# Editing a nanobody against a carboxypeptidase regulatory-like domain

The target was a carboxypeptidase regulatory-like domain-containing protein from Pirellulaceae, or possibly one domain of it. Its site comprised several strands and their neighboring loops.

Target sequence: MLLVPGCFGGNGVPLGSVEGRVTKDGSPISDATVTFFPEEGRPSVGVTDSDGRYSLQFTRDLDGAMVGKHRVNITYGGRQAPPDASDPTRRAKPVKSIPRQDIDWPEDIEVSRSDNTIDFDF

Starting nanobody: QVQLVETGGGLVQAGGSLRLSCAASGNIFDTYLMGWYRQAPGKQRELVAAILTSGSANYADSVQGRFTISRDNAKNAVYLQMNSLTPEDTAVYFCNAIVFGPDRGKVIYDYWGQGTQVTVSS

Co-folded model of the target and the binder:
Amino acid sequence: MLLVPGCFGGNGVPLGSVEGRVTKDGSPISDATVTFFPEEGRPSVGVTDSDGRYSLQFTRDLDGAMVGKHRVNITYGGRQAPPDASDPTRRAKPVKSIPRQDIDWPEDIEVSRSDNTIDFDF
Amino acid sequence: QVQLVETGGGLVQAGGSLRLSCAASGNIFDTYLMGWYRQAPGKQRELVAAILTSGSANYADSVQGRFTISRDNAKNAVYLQMNSLTPEDTAVYFCNAIVFGPDRGKVIYDYWGQGTQVTVSS
């Protein structure tokens, strides 16, 4: 029997917390997925809330993203939203009418070991 | 509960090709990010390639141009075409899926396959 260190990348992996807001023409974009792809290693993911705010998760148990340079993708809109877990019917709902947008942010984004606030406006 | 099963590993000579497949089963509502990781003996598990539901893909520098990740969202499957293999590609390859929890983006769940051995002989 051996105590096993935590998950994938938790021990010894430098992480910085990341939060921010996603807007288009000044308006928040809700339900957008934000993916930070580091140069090497595991990506971090987040989903924007109704105010367009997100925070990144590295694993189920660890927040943030790897320190260093990242390529960022932001995806929103499309055919239907995932089922809302609070909805007793658990049905996928038709998304109001915007086509899927799949945006590769044009510039690399730096994540520092500290707390990072990183906004995306397009 | 999501279960991942990898197939396609094996022994191949340097310069050869292999195609890995991974199918996810169980209650999959929104497999957001799928990917392939590898672990050589004595090394940490590293990302090889990841692909978003949209088809947007990211690759480790060491495999860029030689490997291609793809997915079939209808089958909840992800594939890795591996060309121009070298002995440095020898590893156990693991399929990974990131799935949103009931609270859509507040909790993510990782699922991992059991791994498939790839051995590239010189």

Numbering ran sequentially along each chain, without an antibody scheme. Target T33, T35, F37, V45 and R71 lay in strands, and target R42, P43 and R60 in loops. All structures and changes in binding were computed, and none was checked by experiment.

Each mutant was made from, and compared with, the template, the best design so far. Only a predicted improvement replaced it. Residues below belong to the binder unless labelled as the target's.

## A to F at position 50, G to K at 105

A50 in CDR2 grazed target F37, and G105 in CDR3 grazed target V47 and Q57. The mutant was dropped, being predicted to bind worse. F50 rested on target P43, while K105 found no lasting partner. Either position may have tolerated bulk poorly.

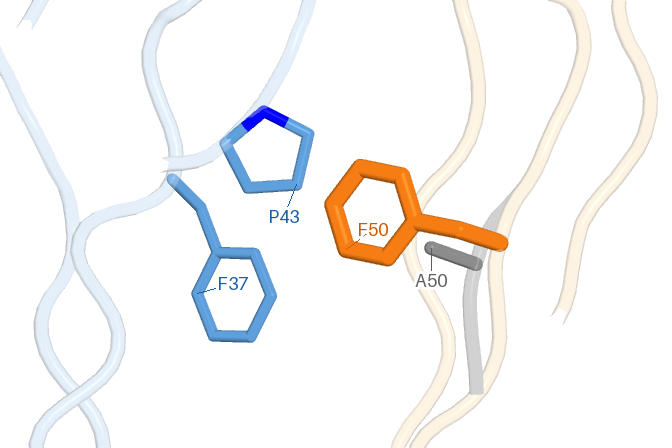
A to F at position 50 beside target F37 and P43, with the old side chain gray, the new orange and target residues blue. The close-ups each come from a single predicted structure, whose polar contacts are dashed; the discussion ignores those that don't recur across predictions.

## L to I at position 33, S to T at 54

L33 in CDR1 lay against target F37 and P43, and S54 in CDR2 hydrogen-bonded to target D102. Modelling suggested that the edits enhanced recognition, and both were kept. I33 retained only target P43. T54 preserved the hydrogen bond and also reached target T75 and R100, plausibly because threonine adds a methyl group without surrendering the hydroxyl.

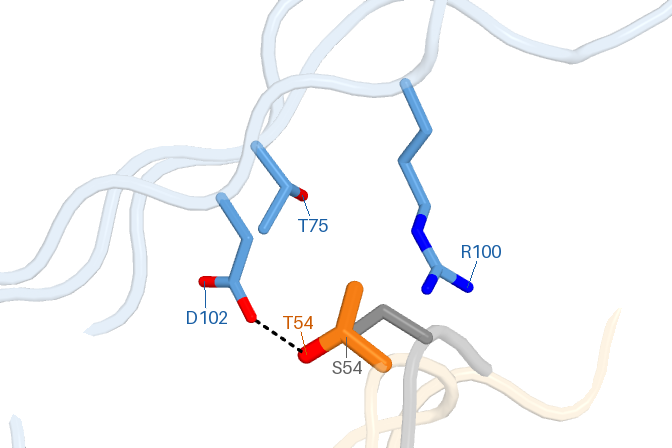
S to T at position 54, with target T75, R100 and D102.

## T to P at position 53, N to Q at 58

In CDR2, T53 brushed target R100, while N58 touched target F37 and hydrogen-bonded to target R71. Binding was expected to be comparable, so the template stood. Q58 added a bond to the backbone of target P38, perhaps offset by packing lost at L52 and T54.

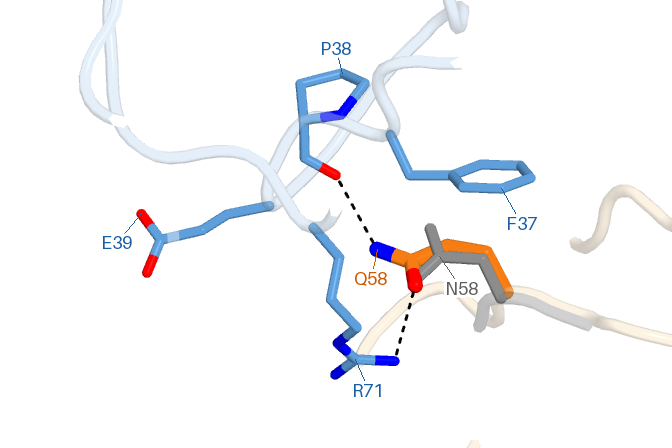
N to Q at position 58, with target F37, P38, E39 and R71.

## L to V at position 52, N to T at 96

L52 in CDR2 covered target T35, F37 and N73, and N96 in CDR3 skimmed target R42. For predicted binding, the pair was detrimental. V52 reached only target F37, and T96 made no steady contact. Valine was possibly too short to span these strands.

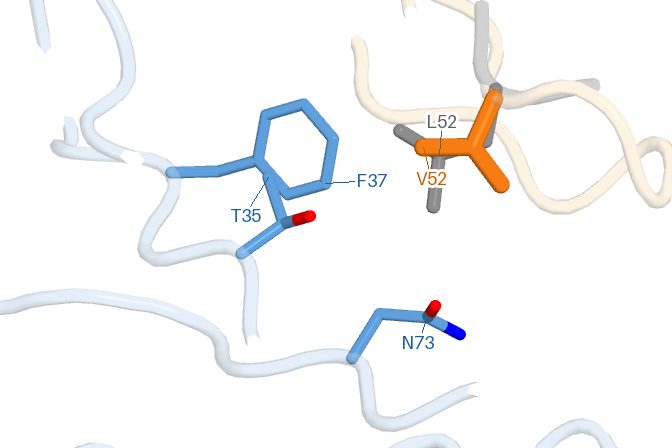
L to V at position 52, with target T35, F37 and N73.

## Y to N at position 32, I to F at 33 and 98

Y32 in CDR1 touched target T33 and V45 and hydrogen-bonded to target T35. I33 met target P43, and I98 in CDR3 met target R42. The computed outcome was a steep decline. N32 and F33 kept their partners, but F98 moved to target V45 and T59, and T54 lost its hydrogen bond. The added rings may have disturbed the wider fit.

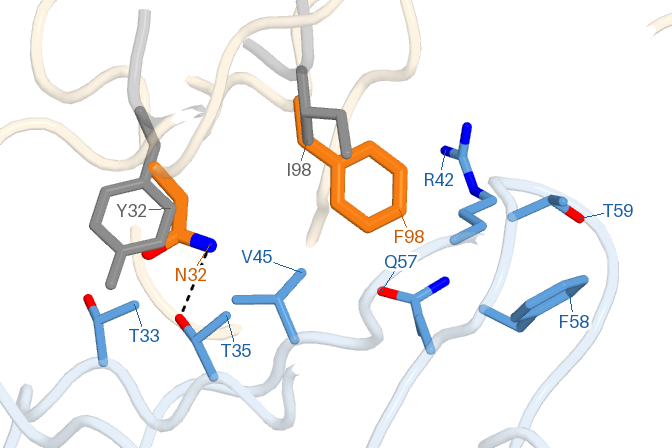
Y to N at position 32 and I to F at 98, with target T33, T35, R42, V45 and T59.

## I to T at position 28, S to M at 56, K to G at 106

I28 in CDR1 had no stable partner, S56 in CDR2 hydrogen-bonded to target D102, and K106 in CDR3 grazed target Q57. This mutant was predicted to bind better and became the template.

The nanobody shifted, and Y32 lost its contacts. M56 settled on target F37 and R71, the G106 backbone bonded to target Q57, and T28 stayed unengaged. Methionine's flexible, nonpolar chain suits an aromatic face, and glycine may have eased the backbone's approach, although neither effect was isolated.

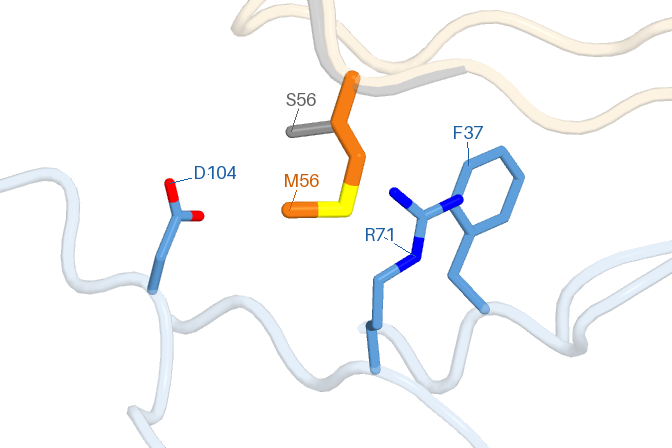
S to M at position 56, with target F37, R71 and D104 and the old binder overlaid on the new pose.

## A to T at position 57, F to P at 100, P to R at 102

The A57 backbone in CDR2 bonded to target R71. In CDR3, F100 covered target T33, V45, G46 and V47, and P102 touched target D31 and V47. The model suggested essentially unaltered recognition, and the edits were not kept. P100 covered only target T33 and V45, but a hydrogen bond from R102 to target T33 may have compensated.

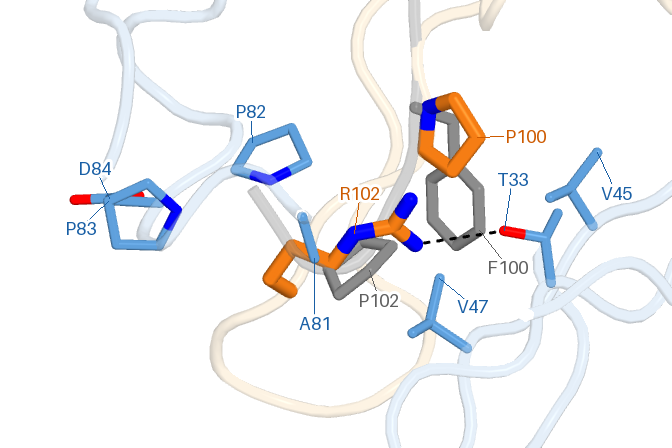
P to R at position 102 and F to P at 100, with target T33, V45 and V47.

## A to T at position 57, N to Q at 58

Beside A57 and its bond to target R71, N58 now touched target F37, E39 and E40 and bonded to the backbone of target P38 and G41. Binding was expected to be poorer. T57 kept its bond, but the pose moved, and Q58 traded its bond to target G41 for others to target E39 and R71. The longer amide perhaps fitted this template less readily than the earlier one.

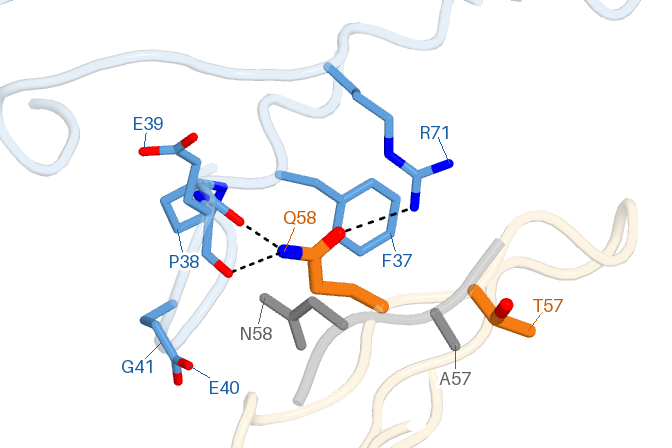
N to Q at position 58 and A to T at 57, with target F37 through G41 and R71.

## N to W at position 58, P to K at 102, D to S at 110

N58 held the target loop at P38 and G41, P102 met target D31 and V47, and D110 in CDR3 formed a salt bridge with target R42. For modelled binding, the combination was severely detrimental. No reliable placement emerged, so new contacts were unknown. Crowding by tryptophan and loss of the charge pair were both plausible causes.

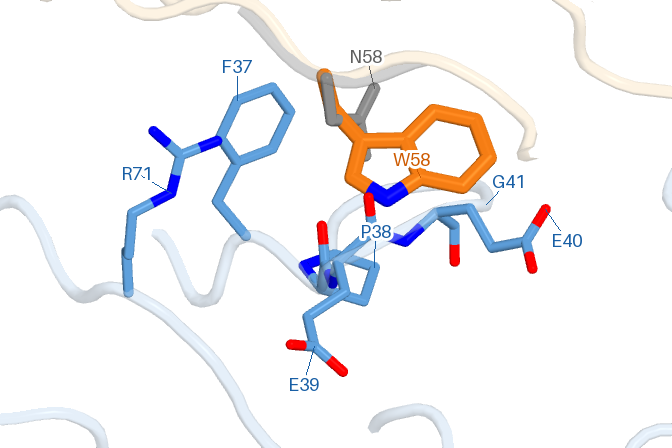
N to W at position 58, overlaid on the earlier pose, with target F37 through G41 and R71.

## L to M at position 52, P to L at 102, D to W at 110

L52 lay on target T35 and F37, P102 on target D31 and V47, and D110 paired with target R42. The predicted result was a sharp fall in binding. Again the complex could not be modelled with confidence. Removing the acid opposite an arginine may have mattered, but P102 had also changed both times.

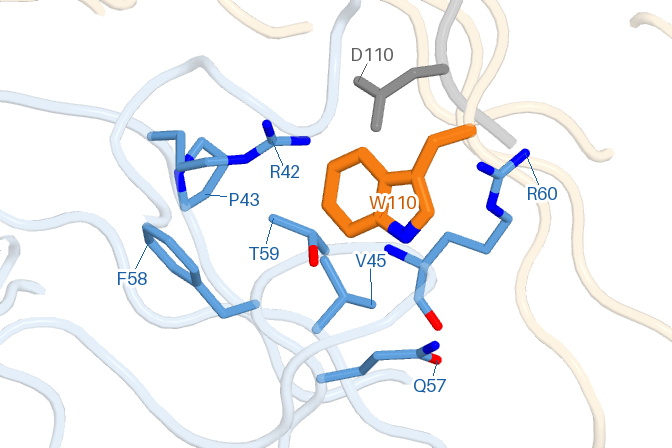
D to W at position 110, with target R42, P43, V45 and Q57 through R60.

## L to I at position 52, I to V at 98

L52 contacted target T35 and F37, and I98 leaned on target R42. The mutant was kept as the template, with better predicted binding. In a shifted pose, I52 met target F37 and N73, V98 scarcely reached target R42, and Y32 regained target T33 and T35. The reshaped aliphatic side chains may have let CDR1 settle back onto the strands.

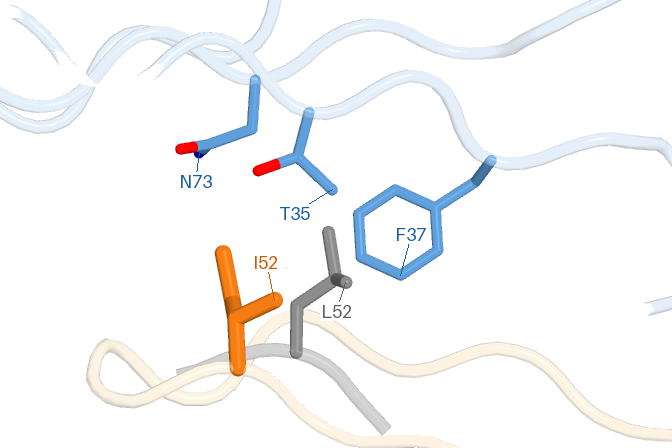
L to I at position 52, with target T35, F37 and N73.

## A to R at position 50, V to P at 98

A50 sat against target P43, and V98 brushed target R42. Modelling suggested that the edits greatly hindered recognition, and it yielded no trustworthy arrangement. Arginine may have been too large for its space, or proline may have distorted the base of CDR3.

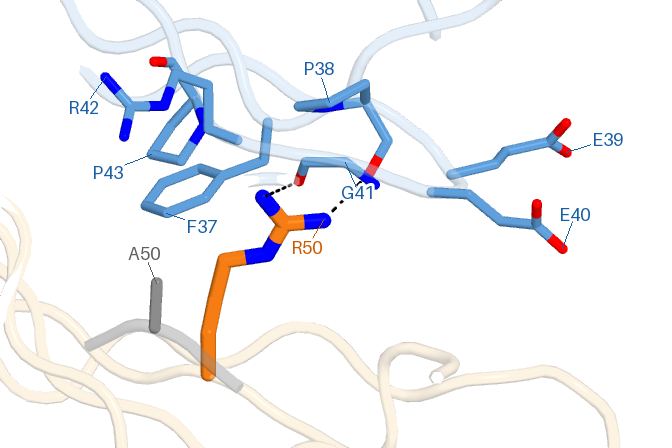
A to R at position 50, with target F37 through P43.

## N to F at position 58, F to L at 100

N58 touched target F37 and bonded to the backbone of target G41, while F100 spanned target T33, V45 and V47. Binding was predicted to be weaker. The new F58 lay along target F37, P38, E39 and R71 without that bond, and L100 retained only target V47. The extra packing apparently did not repay these losses.

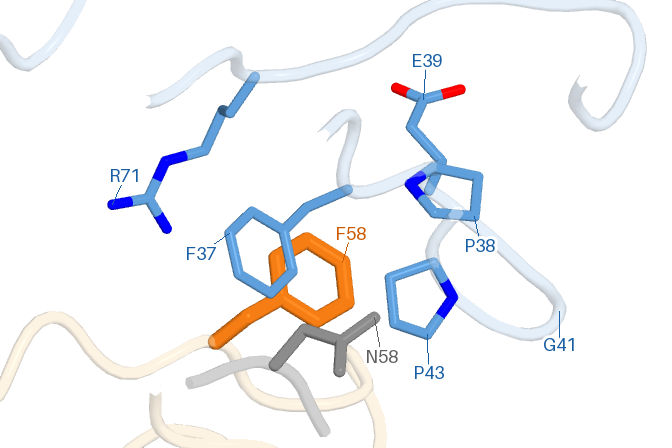
N to F at position 58, with target F37, P38, E39, G41 and R71.

## N to Q at position 58, F to P at 100

N58 again started against target F37 and G41, and F100 against target T33, V45 and V47. For computed binding, this pair was strongly detrimental. Q58 bonded instead to the backbone of target P38 and E39, P100 lost target T33, and a shift in pose pulled Y32 from target T33 and T35. Each edit had appeared in a neutral mutant, so their cost probably depended on context.

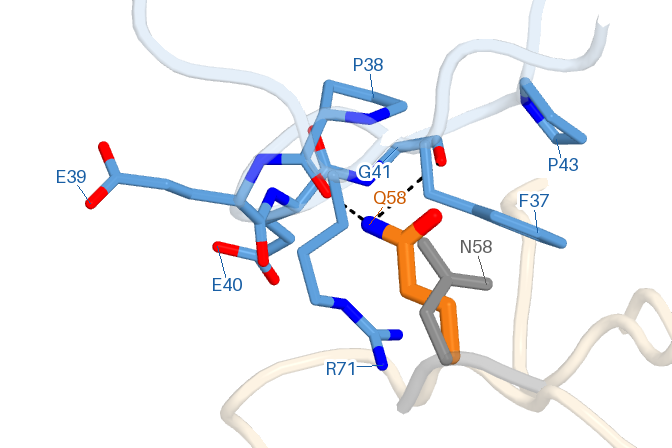
N to Q at position 58, with target F37 through G41, P43 and R71.

## I to Y at position 52, G to H at 106

I52 rested on target F37 and N73, and the G106 backbone bonded to target Q57. The predicted outcome was a large decline. H106 preserved that bond, while Y52 met target T35 and F37 and the nanobody moved, detaching Y32 from target T33 and T35. The larger ring may have displaced CDR1.

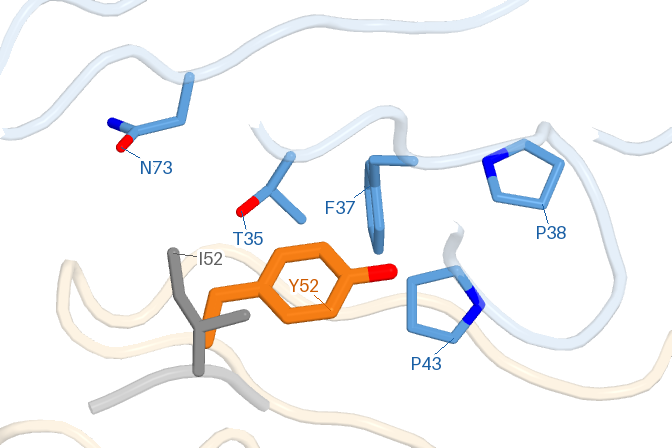
I to Y at position 52, with target T35, F37 and N73.

## The resulting design

The best design was predicted to bind far better than the start. It carried I to T at position 28, L to I at 33 and 52, S to T at 54, S to M at 56, I to V at 98 and K to G at 106.

Final sequence: QVQLVETGGGLVQAGGSLRLSCAASGNTFDTYIMGWYRQAPGKQRELVAAIITTGMANYADSVQGRFTISRDNAKNAVYLQMNSLTPEDTAVYFCNAVVFGPDRGGVIYDYWGQGTQVTVSS

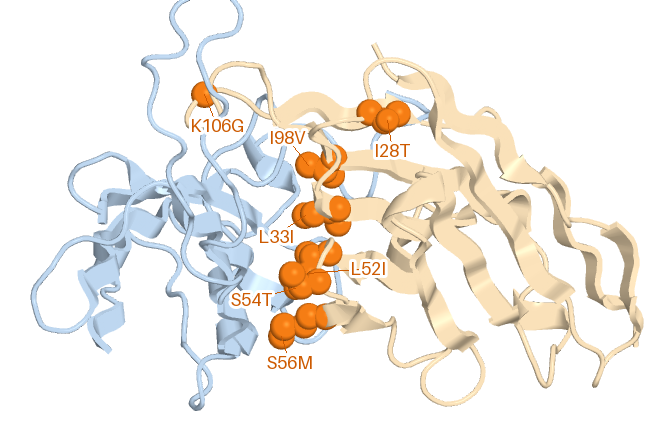
The final complex, with the target pale blue, the binder pale orange and side chains differing from the start as orange spheres.

The predictions favored moderate nonpolar side chains around target F37 and P43, namely I33, I52 and M56, beside a small A50. They favored aromatic Y32 and F100 over the strand surface around target T33 and V45. Polar contacts completed the preferred interface: the T54 hydroxyl with target D102, the short N58 amide with target G41, the G106 backbone with target Q57, and salt bridges from R104 to target D31 and from D110 to target R42.

They disfavored mutants with bulk at position 50, valine or tyrosine at 52, aromatics at 58, phenylalanine or proline at 98, or no acid at 110. Glutamine at 58 never accompanied a predicted gain. Because edits always came in groups, each of these preferences remained an inference.